Interface variants of a minibinder against a phage gp6-like connector protein

The starting design is a 68-residue minibinder that lays its first and third helices against a mostly helical surface of the phage gp6-like head-tail connector protein from Peptostreptococcaceae. All structures and binding outcomes here come from computed models of the complex, not from measurement.

Target sequence: MDLLSEVKDRLNVTWEYDDSKINSMIEEGKDFIISRVGRTDFEVEISARKILKEYCLYAWNGSIASFEDDFKSDILNLQLKHGLR

Starting binder sequence: SDREELESLVSQLRFLNDNPPKDLEGKELAVRLAAQIKEVAKVVGEDPGTQEKIVNAAETIARDIMAQ

Predicted complex (target, then binder):
């Protein structure tokens, strides 16, 4: 399943007219994560892909200010994983 | 090998990060794991930038667990 479809499933969005908005949120989420953990392959890294989908849910619900604190441990885990590369 | 040891220590610390201990013994284990990661990372032979990132993340995890 492609990333847009997975995010739409997480948001419980079944319509297409918000696809451009959701794609914009996905790109913002990728930038947020990469800026904190470095190069990330969202197609193969299951944990990074999950974190990205939760970023989009927070953005969708207007809660993005809380995201970094709520996911601090997950971001630290990614930093450890990427440091082993 | 030293790399296998580093991977094992990181796996254990990630587990504590995902399942934060509430008792002092568990919190002290997190601190010891971070210290061991720091020592083993020196001998694994990765470039200094990569070693610093691992150590900084490990120390942050241990500090956060201790502060809980």

On binder helix 1, L6, E7 and V10 gather around target L84, whose backbone accepts a hydrogen bond from binder R3. Binder N17 hydrogen-bonds to target S73 and N77, and binder D18 to N77. On helix 3, binder I54, A57, T60 and I61 cover the target's strip of leucines, L76, L80 and L84. Each candidate is compared with the reference, the best design up to that point.

The first candidate carries V10R, replacing a valine that rests on target L80 and L84. It is predicted to bind worse. The model cannot place the binder reliably, probably because a long, charged side chain suits these leucines poorly.

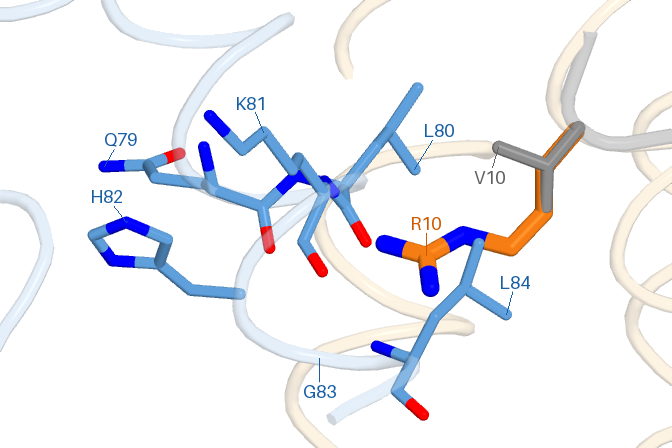
V10R overlaid on the reference pose near target L80 and L84, with the old side chain gray, the new one orange and target residues blue. These views use one predicted model apiece and draw its polar contacts as dashes; the discussion ignores those that don't recur across predictions.

D64W replaces the helix 3 aspartate that forms a salt bridge with target K72. Predicted binding is worse, and no dependable pose emerges. Loss of the charge pair is a plausible cause, although the added bulk may also matter.

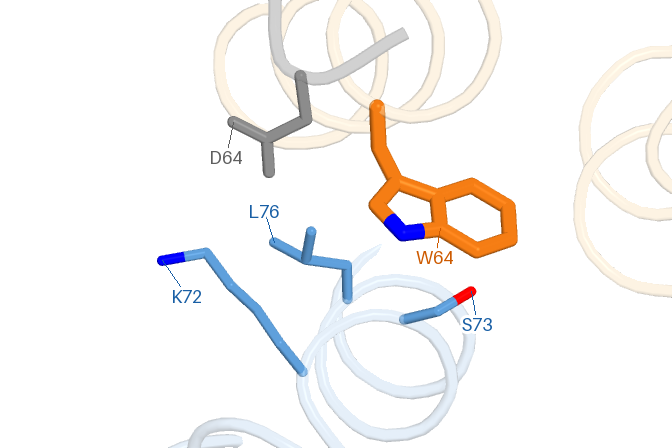
D64W beside target K72, S73 and L76.

I54M alters a helix 3 isoleucine in contact with target G83 and L84. This candidate is predicted to bind far better and becomes the reference. The methionine lies against target L80 and G83. Nearby, binder T50 moves from target G83 to H82, binder K53 reaches target R36, and binder A57 gains target L76. A flexible, unbranched chain may fit more closely over the glycine, letting the helix settle.

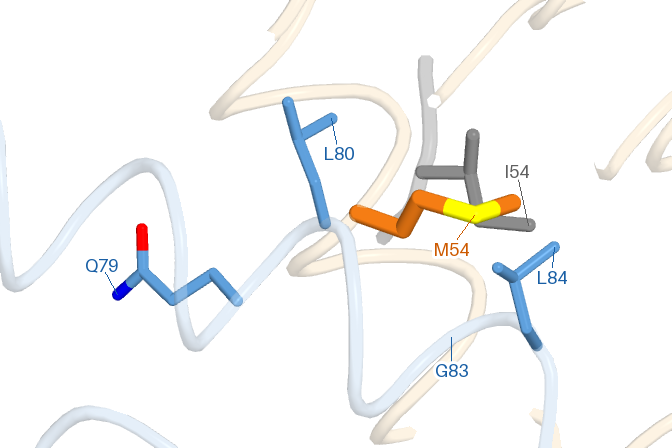
I54M with target L80, G83 and L84.

V10W puts tryptophan in place of the valine touching target L80 and L84. The prediction is for far worse binding, with no reliable placement of the binder. Since both arginine and tryptophan do poorly, limited space is a likelier explanation than charge alone.

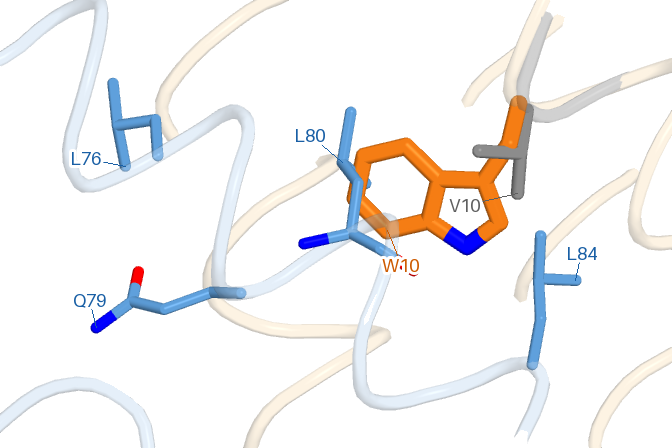
V10W overlaid on the reference pose near target L80 and L84.

K53Q/I61T changes two helix 3 residues, the lysine against target R36 and the isoleucine across target L76 and L80. The pair is predicted to bind far worse. The glutamine meets target V37 and Q79, the threonine only grazes the leucines, and binder A57 loses target L76. Thinner hydrophobic cover could explain this, but neither change is tested alone.

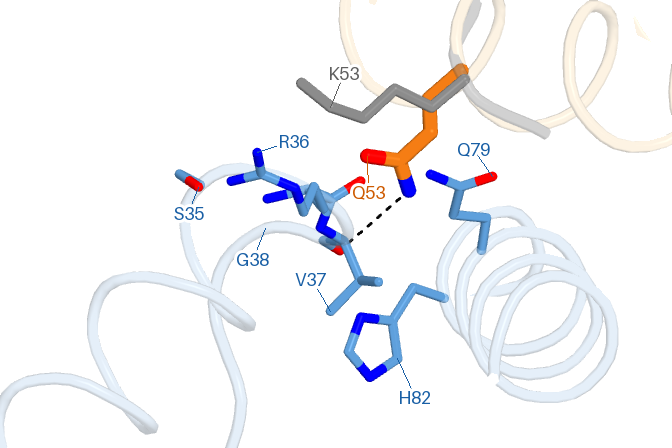
K53Q among target R36, V37 and Q79.

R3Q/D64W replaces the arginine bonded to the backbone of target L84 and the aspartate paired with target K72. Modelled binding is worse. The glutamine preserves the hydrogen bond, whereas the tryptophan finds no lasting partner. Together with the result for D64W alone, this points to position 64 as the likely cause.

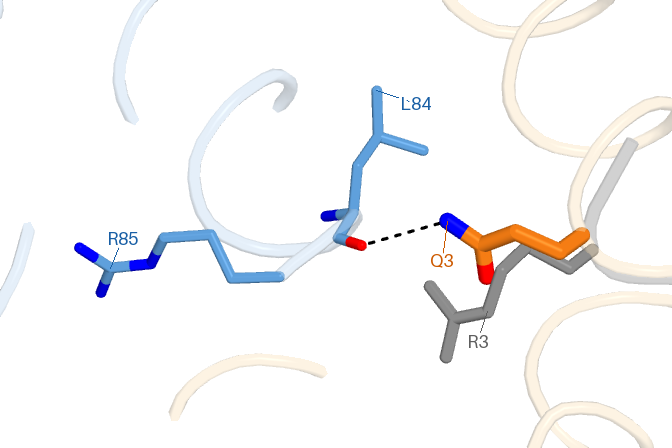
R3Q next to target L84 and R85.

E7D/A57S alters the helix 1 glutamate lying on target L84 and the helix 3 alanine nestled among target L76, Q79 and L80. The candidate is predicted to bind much worse. Both positions keep their partners, and the serine adds a hydrogen bond to the backbone of target L76, so the contacts do not explain the drop. Burying a hydroxyl may be costly, but the two changes cannot be separated.

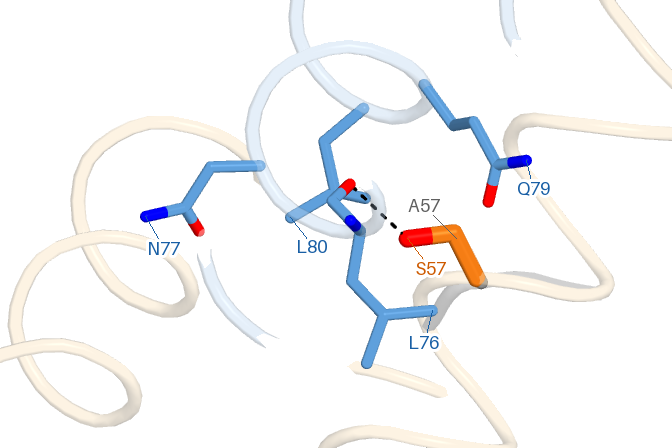
A57S with target L76, Q79 and L80.

E46D shortens a binder loop glutamate that leans on target R85. Predicted binding is essentially unchanged, and the change is not kept. The aspartate scarcely reaches the arginine, suggesting that this peripheral contact contributes little.

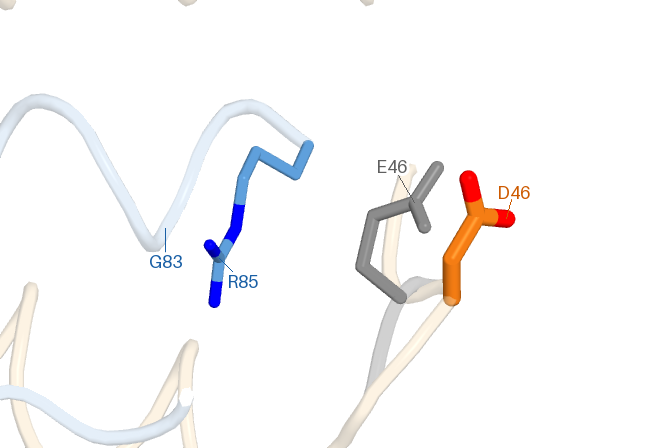
E46D near target G83 and R85.

A57L enlarges the alanine facing target L76, Q79 and L80. Far worse binding is predicted, and the binder's position becomes uncertain. The helices probably approach too closely here to admit a leucine, even in hydrophobic surroundings.

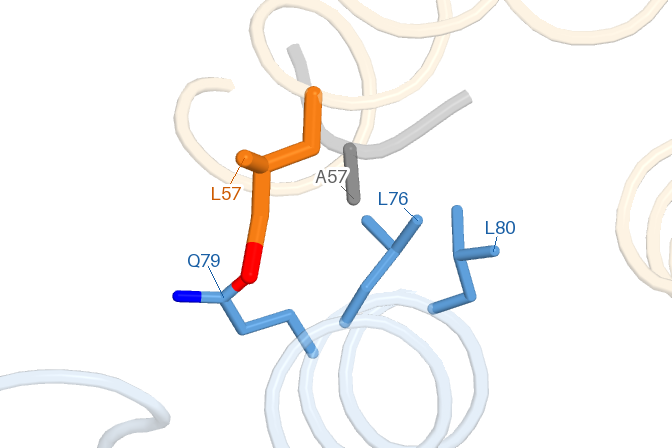
A57L facing target L76, Q79 and L80.

E7R reverses the charge of the glutamate beside target L84. The candidate is predicted to bind about as well as the reference, which keeps E7. Arginine touches the same leucine, so the contact probably relies on side-chain carbons more than on charge.

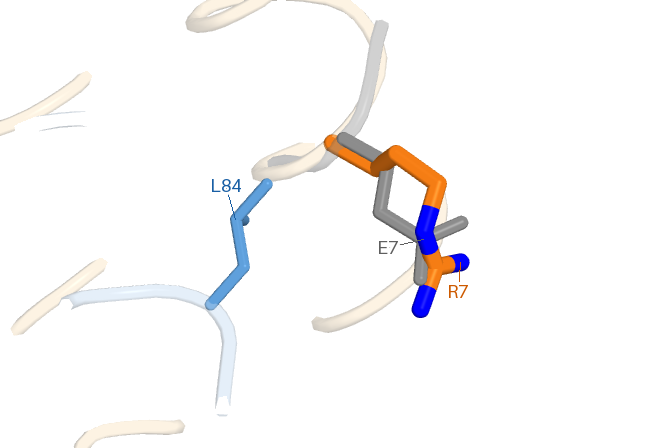
E7R beside target L84.

R14L/M54N replaces the helix 1 arginine touching target L80 and the methionine on target L80 and G83. Together the changes are predicted to make binding far worse, and they leave no trustworthy pose. A short, polar asparagine would plausibly forfeit the methionine's packing, though R14L may share the responsibility.

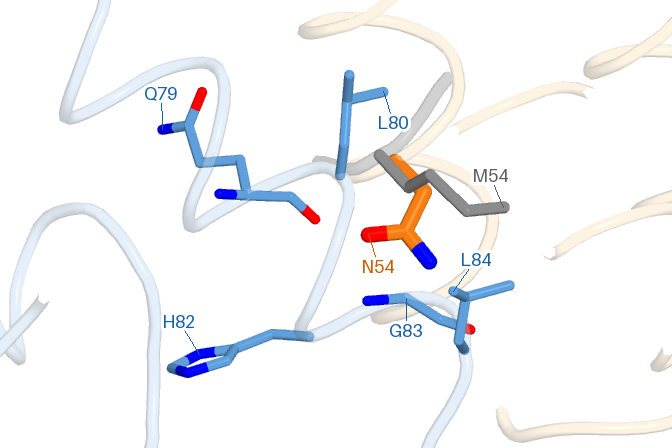
M54N overlaid on the reference pose near target L80 and G83.

K53R exchanges the lysine against target R36 for another positively charged residue. It is predicted to bind better and joins I54M in the reference. The arginine rests on target V37 instead, and binder M54 gains target L84. Its longer reach may provide a nonpolar contact while easing repulsion from target R36.

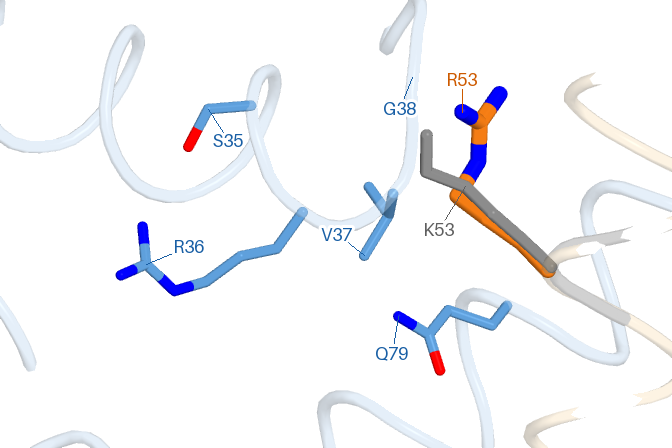
K53R among target R36, V37 and Q79.

R3P/R53K replaces two binder arginines, one hydrogen-bonded to the backbone of target L84 and the other resting on target V37. Computed binding is far worse, with no well-defined pose. R53K merely restores the lysine of an earlier reference, so proline probably accounts for the lost pose. It cannot donate the hydrogen bond and may distort the start of helix 1.

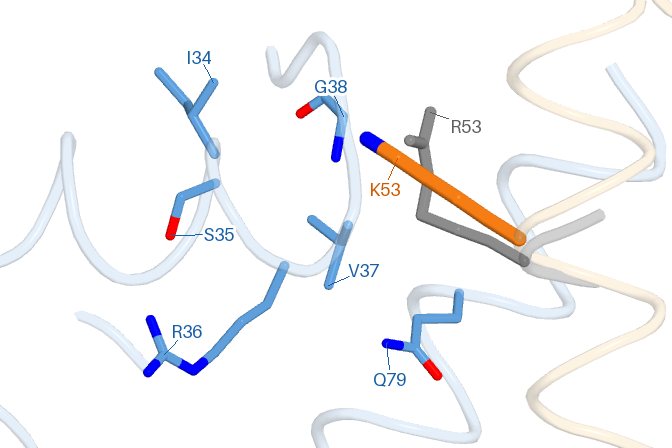
R53K with target R36, V37 and Q79.

L13I changes a helix 1 leucine that only brushes target L80. Predicted binding stays level, and the reference is retained. The isoleucine makes fuller contact with that target leucine, but binder M54 loses target L84, so the gain and loss may cancel.

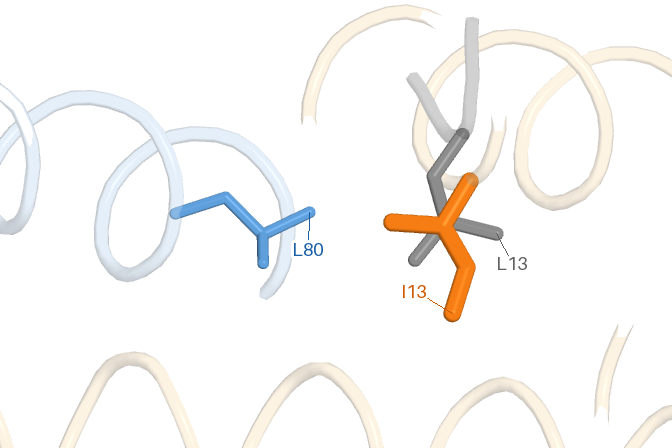
L13I beside target L80.

L13I/T50G combines that same change near target L80 with removal of the helix 3 threonine side chain touching target H82. This candidate is predicted to bind better, and both changes are carried forward. The isoleucine again meets target L80, while the glycine just skims target Q79 and G83. Because L13I alone is neutral, the gain appears to depend on T50G. No substantial new contact explains it, though removing the side chain may relieve crowding.

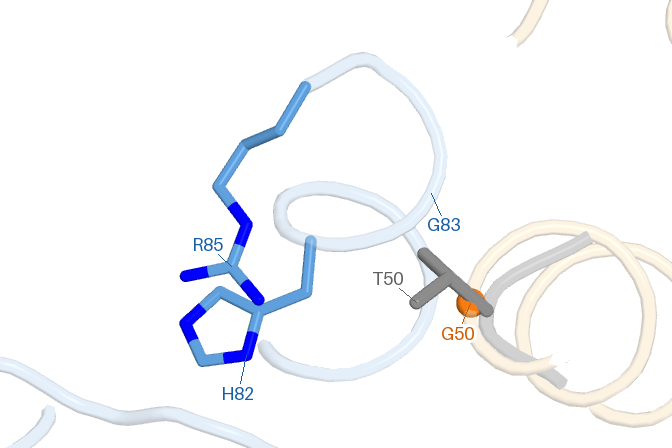
T50G near target H82, G83 and R85.

A58I enlarges a helix 3 alanine at the fringe of target L80. It is predicted to bind far worse. The isoleucine now contacts that leucine and binder M54 regains target L84, but binder I13 loses its contact with target L80. The extra bulk may disturb how the binder's own helices fit together.

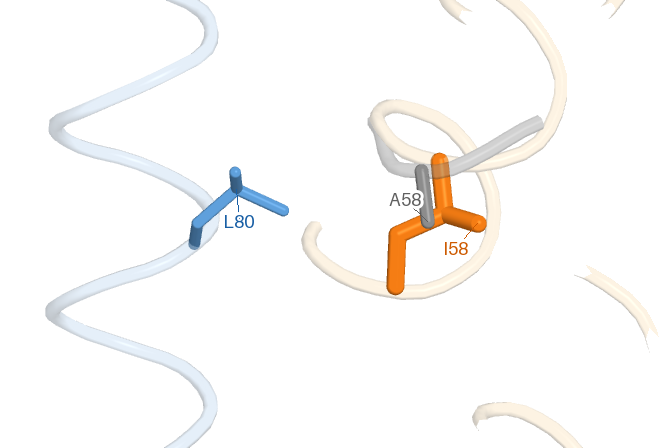
A58I beside target L80.

I61F substitutes an aromatic ring for the isoleucine spanning target L76 and L80. Worse binding is predicted, so the reference stands. The phenylalanine touches only target L76, which binder A57 and T60 both lose. Binder R14 shifts from target N77 to L80, and binder N17 gains packing with target S73 and L76. The ring may prop helix 3 away from the target.

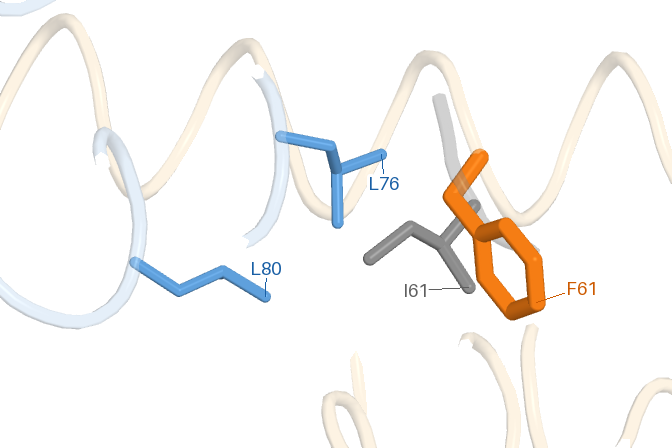
I61F with target L76 and L80.

The best design overall is L13I/T50G/K53R/I54M. It is predicted to bind far better than the starting design, and its interface is modelled with confidence.

Final binder sequence: SDREELESLVSQIRFLNDNPPKDLEGKELAVRLAAQIKEVAKVVGEDPGGQERMVNAAETIARDIMAQ

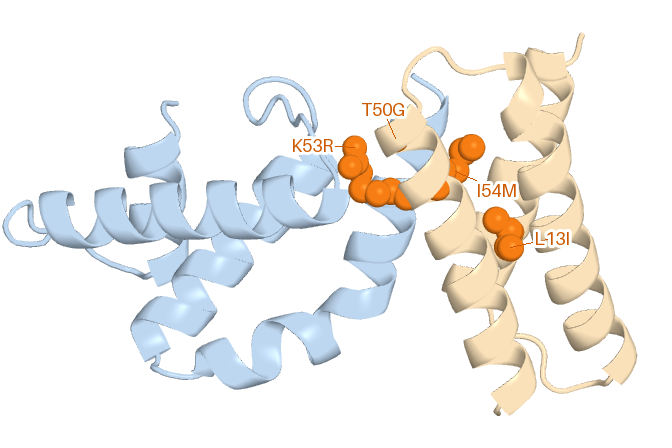
The final complex, with the target pale blue, the binder pale orange and side chains that differ from the start shown as orange spheres.

The predictions favor a binder that covers target L76, L80, G83 and L84 with closely fitted nonpolar side chains. On the binder, this means a compact valine at 10, a flexible methionine at 54, a small alanine at 57 and an isoleucine at 61, with alanine retained at 58. Around that center, they favor binder R53 against target V37 and glycine at binder position 50, tested only alongside I13. The best design also keeps binder D64 paired with target K72, hydrogen bonds from binder N17 and D18 to the target's S73 and N77 patch, and a donor at binder position 3 for the backbone of target L84.

Binder positions 7, 13 and 46 each tolerate the single change tried there. The predictions argue against added bulk at 10, 57, 58 or 61, tryptophan at 64 and probably proline at 3. Polar residues at 54, 57 and 61 also look unfavorable, although that evidence comes only from paired changes.